# Shaping an antibody interface against a cupin protein

The starting design is an antibody Fv whose loops rest against strands and adjoining loops of a cupin domain-containing protein from Hyphomicrobiales. Every structure here is predicted, and every verdict on binding is computed from those structures, not measured.

Target sequence: MEVGVWECTPGRFKAARETNSEICHIVSGRVSLHNSDGTSRDVGPGEMLVLPIGWRREWTIHEKTRKLYILHFMG

Starting design: VH: QVQLQQPGAELVMPGASVKLSCKASGYTSTNYYMHWVKQRPGEGLEWIGEIWTLDGDTNDNQKFKGKATLTVDKSSSTAYMQLSSLTSEDSAVYYCAREFYDEKTGSKVDYWGQGTSVTVSS VL: DIQMTQSPSSLSASLGGKVTITCKASQDVYKFLAWYQHKPGKGPRLLIHYSSTLEPGIPSRFSGSGSGRDYSFSISNLEPVDIATYYCLQIYRGATFGAGTKLELK

Modelled complex:
């Protein structure tokens, strides 16, 4: 199990949880998570995300974003 | 140094297909978007589509659906674009370009190939 | 799909002068808007990304601004080396070029 803080600059990238899961809390900033069907979800401060194994989404980082995260590894 | 290598020219017959290559060198990451861009003589730059190089997932300009197919070969660090059912409208220079996300500087399309000139002849 | 409307299509300007080019997006692109210089026989050159961030090695006489759907790009103190075609590019969802602006000297 890994716990940390991640900080990032506006931009976009794809992310996936292939072999681990993540729980994270958005401390500051704003992001969008884009689904393959064209829908998206905005996430901001105070919100929690649960990213199970198999989760895949494109991230758009709208402003400098800081998150606290917990990674859980299988095995 | 990061480089995107493209062949200089392709001469092809109407109705045929051509597969254009874009070989990346000078870096080890496979986690970026590769863009493909068309420019006809005397015209502007036109976006064809993008591919996420890690998983091969694509996002294509609707104008090019059925015309262009994007793929990657991660083992050779080479992106490909296949153009099908070629006509004179497909005669153009085709660029590949890398978009990389850096958590400190953000996203930008910063490295470009020199372009491949495709000529569709009778 | 996001459309980009770039104006004007061409400019004729004097050395030492200033020009301004605009791009309007069909929807908010959240400052994910870049500006490129393109000269014949070369690949496009990135000048500005994220609306206003100047790339390393690009002179400060190039500038960009804007947010939402409306973006501007300016070149001050024009030099002969600035003769080129200029494009905006959005990369918020997929990518879309503006139609381009050809800059010529008087």
């Amino acid at each position: 199990m890994e716990v940390g803080v991640w900080e990032c600059t506006p931009g976009r990238f794809k992310a996936a949880r292939e072999t681990n899961s993540e729980i994270c809390h958005i401390v500051s900033g704003r992001v969008s998570l884009h689904n393959s069907d064209g829908t998206s979800r905005d996430v901001g401060p105070g919100e929690m995300l649960v990213l199970p194994i198999g989760w895949r989404r494109e991230w758009t980082i709208h402003e400098k974003t800081r998150k606290l995260y917990i990674l859980h590894f299988m095995g | 140094q990061v480089q995107l290598q493209q062949p200089g020219a392709e001469l092809v017959m109407p109705g045929a297909s051509v597969k254009l290559s874009c070989k990346a060198s000078g870096y080890t990451s496979t986690n970026y978007y590769m863009h493909w861009v068309k420019q006809r003589p005397g015209e502007g730059l036109e976006w064809i589509g993008e591919i996420w190089t890690l998983d091969g997932d694509t996002n294509d300009n609707q104008k090019f659906k059925g015309k262009a197919t994007l793929t990657v070969d991660k083992s050779s660090s080479t992106a490909y674009m296949q153009l099908s059912s070629l006509t004179s409208e497909d005669s153009a220079v085709y660029y590949c370009a890398r978009e990389f996300y850096d958590e400190k500087t953000g996203s930008k399309v910063d490295y470009w190939g020199q372009g491949t000139s495709v000529t569709v002849s009778s | 799909d996001i459309q980009m409307t770039q104006s004007p299509s061409s400019l004729s300007a004097s050395l030492g002068g200033k020009v301004t080019i605009t791009c309007k997006a069909s929807q908010d692109v959240y400052k994910f808007l870049a500006w490129y210089q393109h000269k014949p026989g070369k690949g496009p050159r990135l000048l500005i990304h994220y609306s206003s961030t100047l790339e390393p090695g690009i002179p400060s006489r190039f500038s960009g601004s804007g947010s939402g759907r409306d973006y501007s790009f300016s070149i001050s103190n024009l030099e002969p080396v600035d003769i080129a075609t200029y494009y905006c590019l959005q990369i918020y969802r997929g990518a879309t070029f503006g139609a381009g602006t050809k800059l010529e000297l008087k």

Residues are numbered sequentially along each chain, not by an antibody scheme. Heavy-chain CDR3 follows the target from Trp6 to Phe13, while heavy-chain CDR2 offers acidic side chains to target Arg12, Lys14 and Arg56. Light-chain aromatic rings cover target Pro10, Thr60 and His62. Each design is made from the best so far, called the baseline, and compared with it.

## The heavy-chain acids and tyrosines

What happens when heavy-chain Asp55 changes to Trp and Asp57 to Ser, replacing the salt-bridge partners of target Arg56 and Lys14, respectively?

The design scores far below the baseline. Trp55 lies against target Ala16, Glu18 and Arg56, and Ser57 only grazes Lys14. Added packing seems a poor substitute for charge pairing on this basic patch.

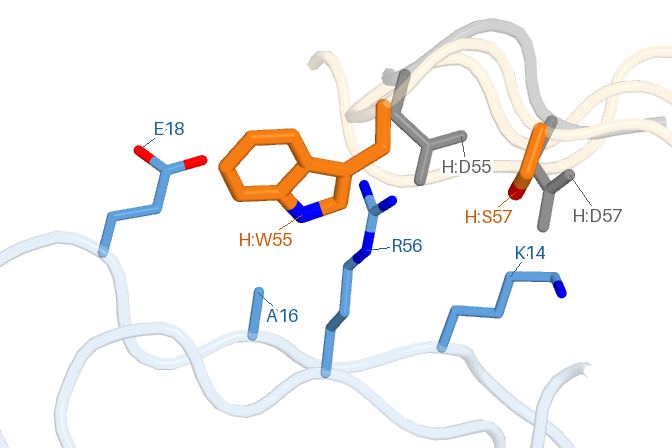
Heavy-chain Asp55 to Trp and Asp57 to Ser, with old side chains gray, new ones orange, and target Lys14, Ala16, Glu18 and Arg56 blue. Each close-up shows one of several predicted models, with close polar atoms joined by dashes; the text counts only contacts that most of the models share.

Heavy-chain Tyr33 rests on target Arg12 and hydrogen-bonds to Glu58, while heavy-chain Tyr101 covers target Gly11 to Phe13 and bonds to the Thr9 backbone. What if both become Asp?

Binding is predicted to be much worse. The antibody cannot be placed reliably, so its new contacts are unknown. Short, charged side chains probably cannot fill the space the rings leave.

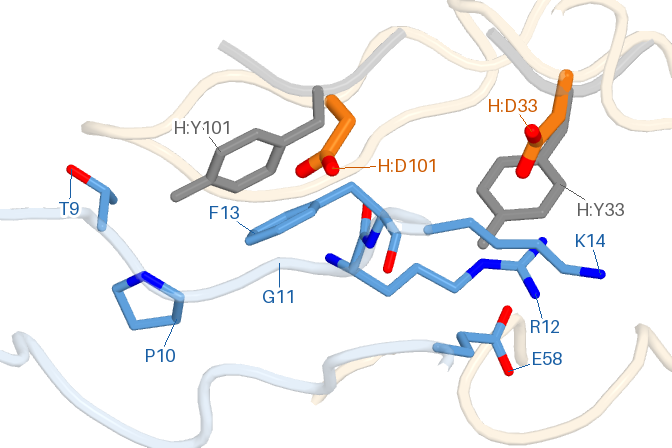
Heavy-chain Tyr33 and Tyr101 to Asp, overlaid on the baseline pose near target Thr9 to Lys14 and Glu58.

How about heavy-chain Tyr33 to Lys with Lys104 to Gln, where the Lys104 backbone bonds to target Thr9?

Together they are predicted to be neutral. Gln104 keeps the bond, which needs no particular side chain. Lys33 hardly reaches target Glu58, and heavy-chain Glu50 and Glu99 lose their salt bridges to Arg12. New contacts from other heavy-chain residues to target Lys14 and Glu58 may compensate. Neither change is kept.

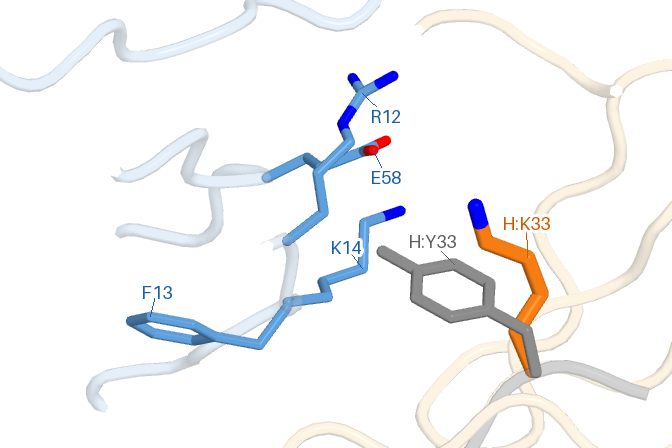
Heavy-chain Tyr33 to Lys beside target Arg12, Phe13, Lys14 and Glu58.

## The CDR3 loops of both chains

Light-chain Tyr92 sits against target Thr60 and His62. What does changing it to Phe do?

The change is computed to be highly unfavorable. Phe92 has only faint contact with either residue, suggesting that the missing hydroxyl helps seat the ring.

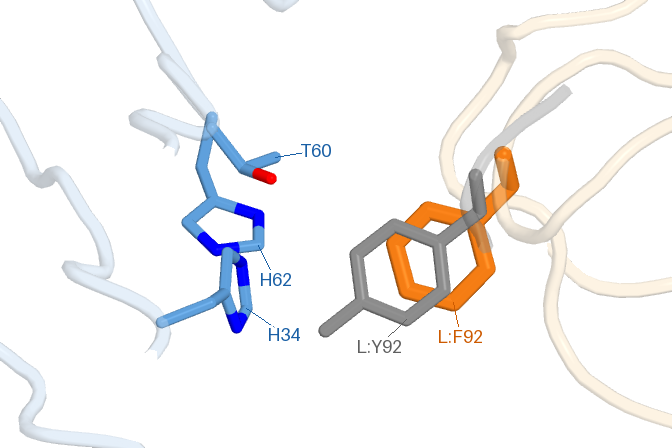
Light-chain Tyr92 to Phe near target His34, Thr60 and His62.

What follows from heavy-chain Tyr101 to Gly, removing the ring over target Gly11 to Phe13, plus light-chain Gly94 to Arg, at the edge of target Arg12?

This design is predicted to bind far worse. Gly101 has no lasting target contact, and Arg94 still only skims Arg12. Lost aromatic packing is a plausible cause, though neither change is tested alone.

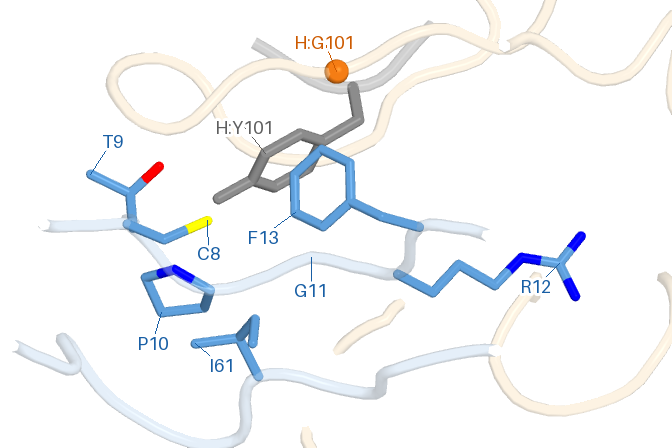
Heavy-chain Tyr101 to Gly beside target Cys8 to Phe13 and Ile61.

Light-chain Ile91 just brushes target Arg12. How does Ile91 to Arg fare?

It scores well below the baseline. Arg91 brings its positive charge close to Arg12, and heavy-chain Glu99 loses its salt bridge there. Repulsion and crowding probably disturb the site that holds the target arginine.

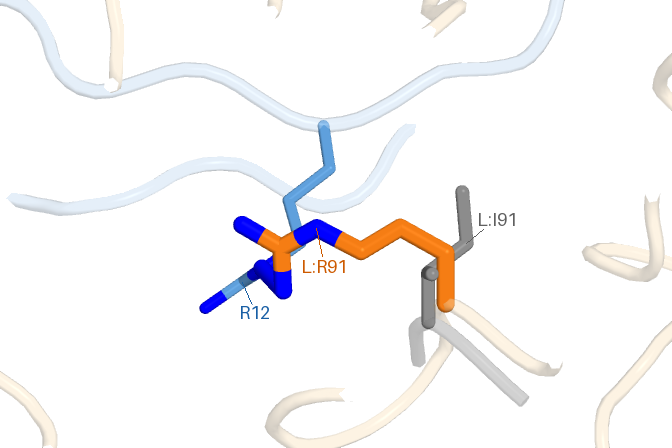
Light-chain Ile91 to Arg next to target Arg12.

Heavy-chain Ser107 lies on target Gly11 and bonds to the Arg12 backbone. What if it becomes Ile while heavy-chain Tyr33, the partner of target Glu58, becomes Phe?

The pair is predicted to be strongly deleterious, and no dependable complex emerges. Each change removes a hydrogen-bonding hydroxyl, so either could be responsible.

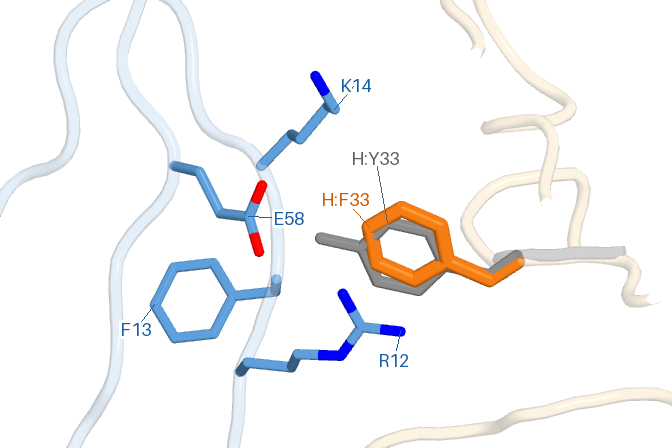
Heavy-chain Tyr33 to Phe with target Arg12, Phe13, Lys14 and Glu58.

## Around target His62, Arg12 and Lys14

Light-chain Tyr30 leans on target His62, whereas light-chain Ala95 has no consistent contact. What comes of Tyr30 to Glu with Ala95 to Leu?

The design scores level with the baseline and is not adopted. Glu30 forms a salt bridge with target Arg30 and a hydrogen bond with His62, while Leu95 just reaches Arg12. Lost contacts at target Phe13, Thr60 and the His62 backbone may cancel these gains.

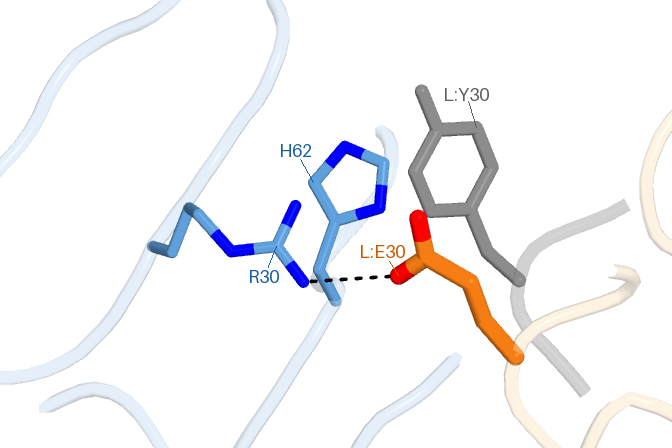
Light-chain Tyr30 to Glu facing target Arg30 and His62.

What if light-chain Tyr30 changes to Arg instead, and heavy-chain Glu99, salt-bridged to target Arg12, changes to Ala?

Predicted binding is far worse, with no trustworthy placement. Ala cannot keep the salt bridge, and the new Arg might repel the target's own Arg30.

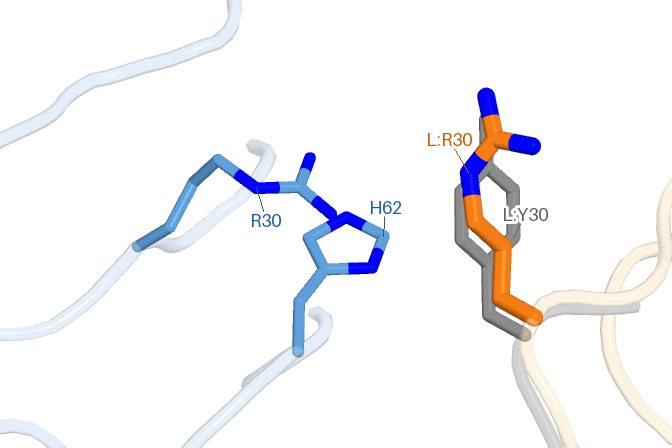
Light-chain Tyr30 to Arg, overlaid on the baseline pose near target Arg30 and His62.

And heavy-chain Glu99 to Val, paired with Gly106 to Ala, a position that lightly touches target Thr9 and Pro10?

This combination is computed to be unfavorable. Ala106 settles against Pro10, but Val99 has no stable target contact, and heavy-chain Tyr33 and Tyr101 come away from Arg12. The looser hold on Arg12 appears to outweigh the new packing.

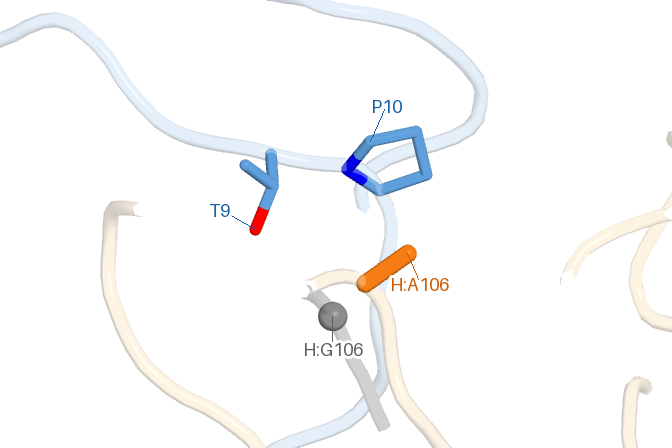
Heavy-chain Gly106 to Ala beside target Thr9 and Pro10.

What does heavy-chain Asp57 to Ser do alone, given the salt bridge from Asp57 to target Lys14?

It is predicted to be neutral, and the starting design remains the baseline. Ser57 hydrogen-bonds to Lys14, apparently an adequate replacement. That points to Trp55, alone or in combination, as the problem in the earlier pair.

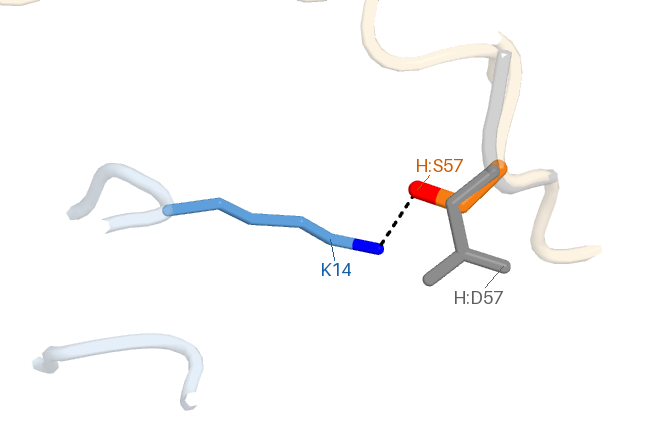
Heavy-chain Asp57 to Ser next to target Lys14.

Heavy-chain Glu50 pairs with target Arg12 but lies near the like-charged Glu58. What happens with Glu50 to Arg, along with light-chain Tyr30 to Asn, replacing the ring on target His62?

The design scores above the baseline, and both changes carry forward. Arg50 forms a salt bridge with Glu58, although it sits near Arg12, and Asn30 bonds to the His62 backbone. Light-chain Tyr92 gains a hydrogen bond to His62, as does the light-chain Gly94 backbone to Arg12. These polar contacts may outweigh some lost aromatic packing, but neither change can take the credit alone.

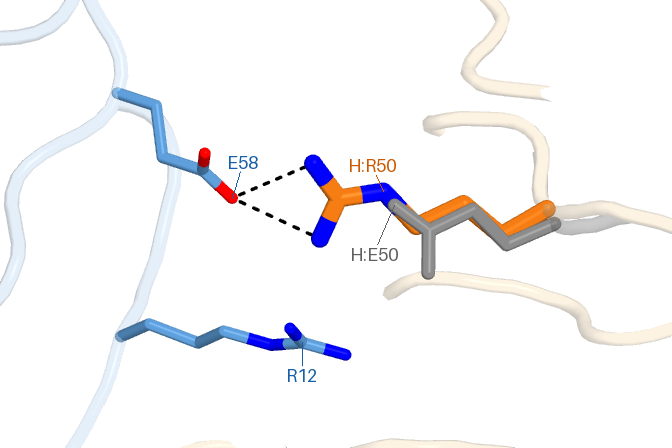
Heavy-chain Glu50 to Arg with target Arg12 and Glu58.

## Along target Pro10 to Arg12

In this baseline, heavy-chain Ser107 still bonds to the backbone of target Arg12. What is the effect of Ser107 to Met?

The change is predicted to be severely deleterious. Met107 presses against Gly11 and Arg12 without that bond, and heavy-chain Lys104 loses its own bond to target Thr9. The site seems to need a small polar side chain.

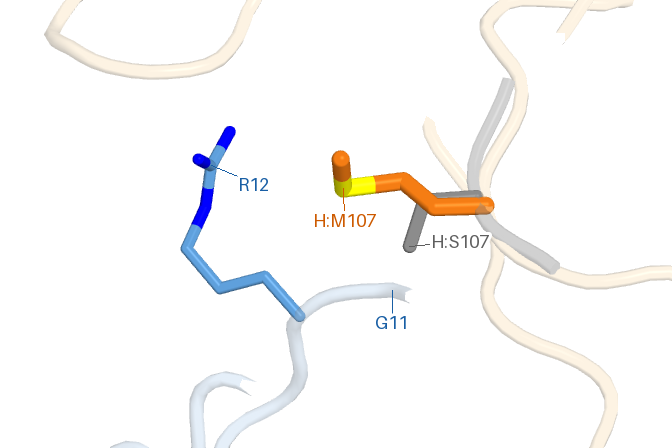
Heavy-chain Ser107 to Met beside target Gly11 and Arg12.

Light-chain Tyr50 rests on target Pro10. How does Tyr50 to Leu compare?

It is predicted to bind better and becomes the baseline. Leu50 makes only glancing contact with target Thr9 and Pro10, while heavy-chain Tyr33 replaces Tyr101 against Arg12. A smaller side chain may let the loops settle, but the contacts do not clearly explain the gain.

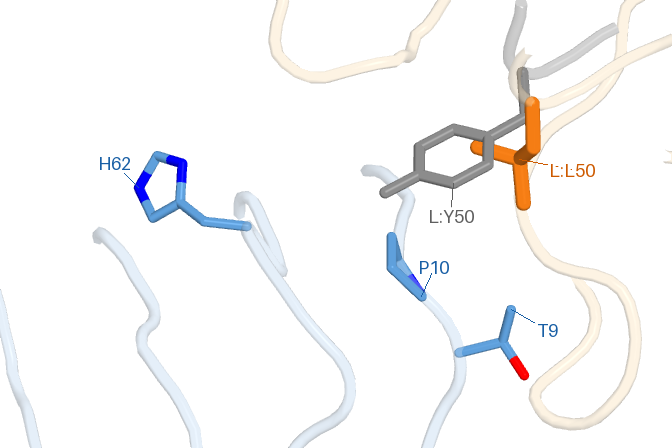
Light-chain Tyr50 to Leu near target Thr9, Pro10 and His62.

Heavy-chain Asp55 now pairs with target Lys14 and Arg56. What if it becomes Val, while heavy-chain Ser107, on target Gly11 and Arg12, becomes Pro?

The result scores far below the baseline, and its binding orientation is uncertain. Val cannot form salt bridges, and Pro lacks the hydroxyl and constrains the loop, so both may contribute.

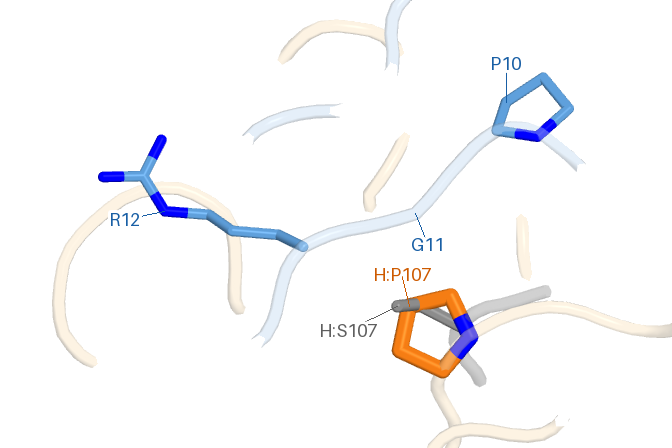
Heavy-chain Ser107 to Pro with target Pro10, Gly11 and Arg12.

What about heavy-chain Ser107 to Tyr, another hydroxyl-bearing residue at the position bonded to target Arg12?

This is computed to be very unfavorable. Tyr107 touches Gly11 but misses the backbone bond, and heavy-chain Tyr33 and Glu99 no longer lie snugly against Arg12. Its hydroxyl probably extends too far to do serine's job.

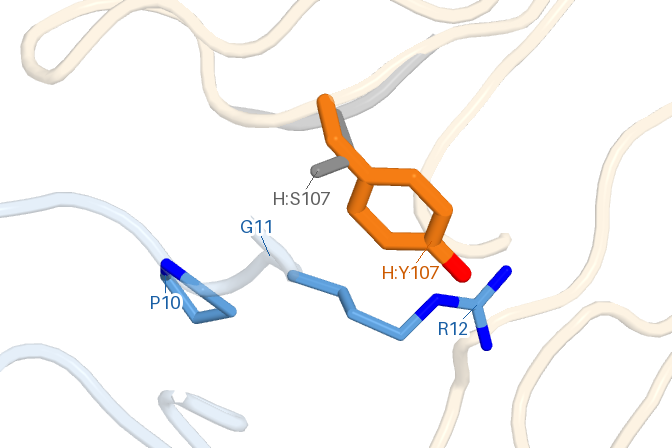
Heavy-chain Ser107 to Tyr with target Pro10, Gly11 and Arg12.

## Target Glu58 and the neighboring surface

Heavy-chain Arg50 pairs with target Glu58, and the light-chain Gly94 backbone bonds to target Arg12. What follows from Arg50 back to Glu with Gly94 to Asn?

Much worse binding is predicted. Glu50 regains its bridge to Arg12, but the Glu58 bridge disappears and Asn94 scarcely meets Arg12. Either loss could matter, as could reduced heavy-chain packing on target Trp6.

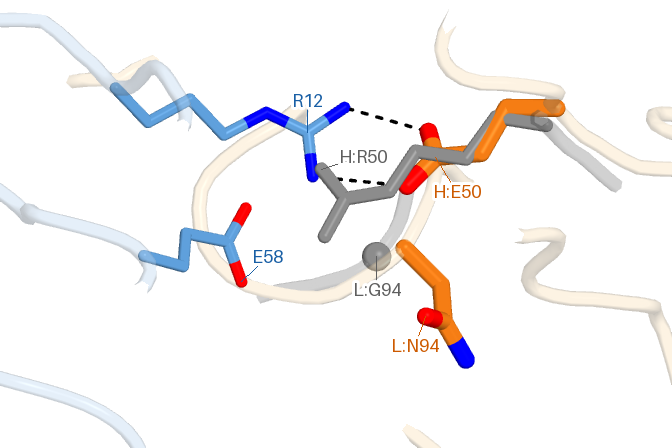
Heavy-chain Arg50 to Glu and light-chain Gly94 to Asn near target Arg12 and Glu58.

Heavy-chain Tyr33 contacts target Arg12, Phe13 and Glu58, and heavy-chain Tyr101 contacts target Trp6, Thr9, Gly11 and Phe13. How do Tyr33 to Leu and Tyr101 to Trp fare together?

They score below the baseline. Trp101 keeps those contacts and adds Cys8 and Arg12, but Leu33 retains only Arg12. Losing the hydrogen bonds of Tyr33 and light-chain Gly94 may cost more than is gained, even though heavy-chain Trp52 now bonds to Glu58.

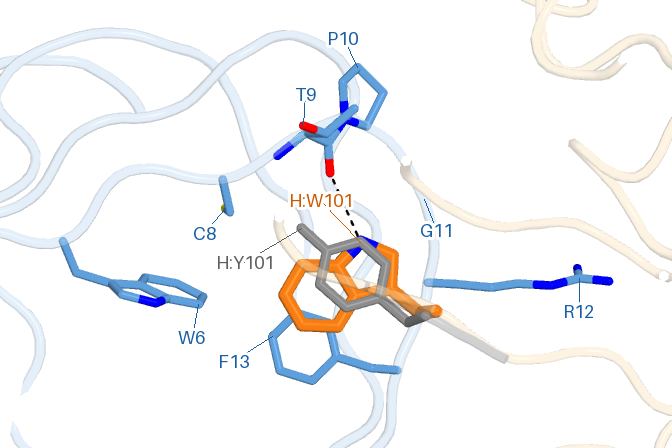
Heavy-chain Tyr101 to Trp beside target Trp6 and Cys8 to Phe13.

## The whole interface

The best design carries heavy-chain Glu50 to Arg with light-chain Tyr30 to Asn and Tyr50 to Leu. It scores far above the start, and its interface is predicted with confidence.

Final design: VH: QVQLQQPGAELVMPGASVKLSCKASGYTSTNYYMHWVKQRPGEGLEWIGRIWTLDGDTNDNQKFKGKATLTVDKSSSTAYMQLSSLTSEDSAVYYCAREFYDEKTGSKVDYWGQGTSVTVSS VL: DIQMTQSPSSLSASLGGKVTITCKASQDVNKFLAWYQHKPGKGPRLLIHLSSTLEPGIPSRFSGSGSGRDYSFSISNLEPVDIATYYCLQIYRGATFGAGTKLELK

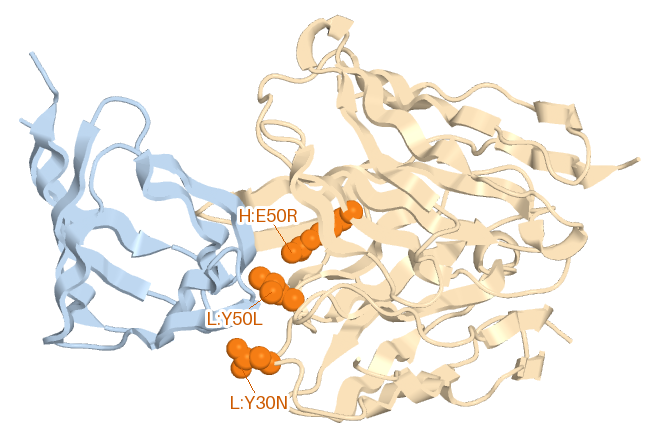
The final complex, with the target pale blue, the antibody pale orange and side chains that differ from the start as orange spheres.

The predictions favor a close fit along target Trp6 to Phe13. On the heavy chain, that means a small Ser107 bonded to the Arg12 backbone, acidic Glu99 at the Arg12 side chain, aromatic Tyr101 alongside, and backbone bonds from positions 103 and 104 to Thr9. Nearby, they favor heavy-chain Asp55 facing target Lys14 and Arg56, and heavy-chain Arg50 and Tyr33 facing target Glu58. Heavy-chain position 57 tolerates Ser.

On the light chain, they favor Tyr92 with its hydroxyl and polar Asn30 at target His62, Leu over Tyr at position 50, and retaining Ile91 and Gly94 beside target Arg12. They argue against bulk at heavy-chain 107, positive charge at light-chain 91, and giving up the heavy-chain acids at 55 or 99 for nonpolar side chains.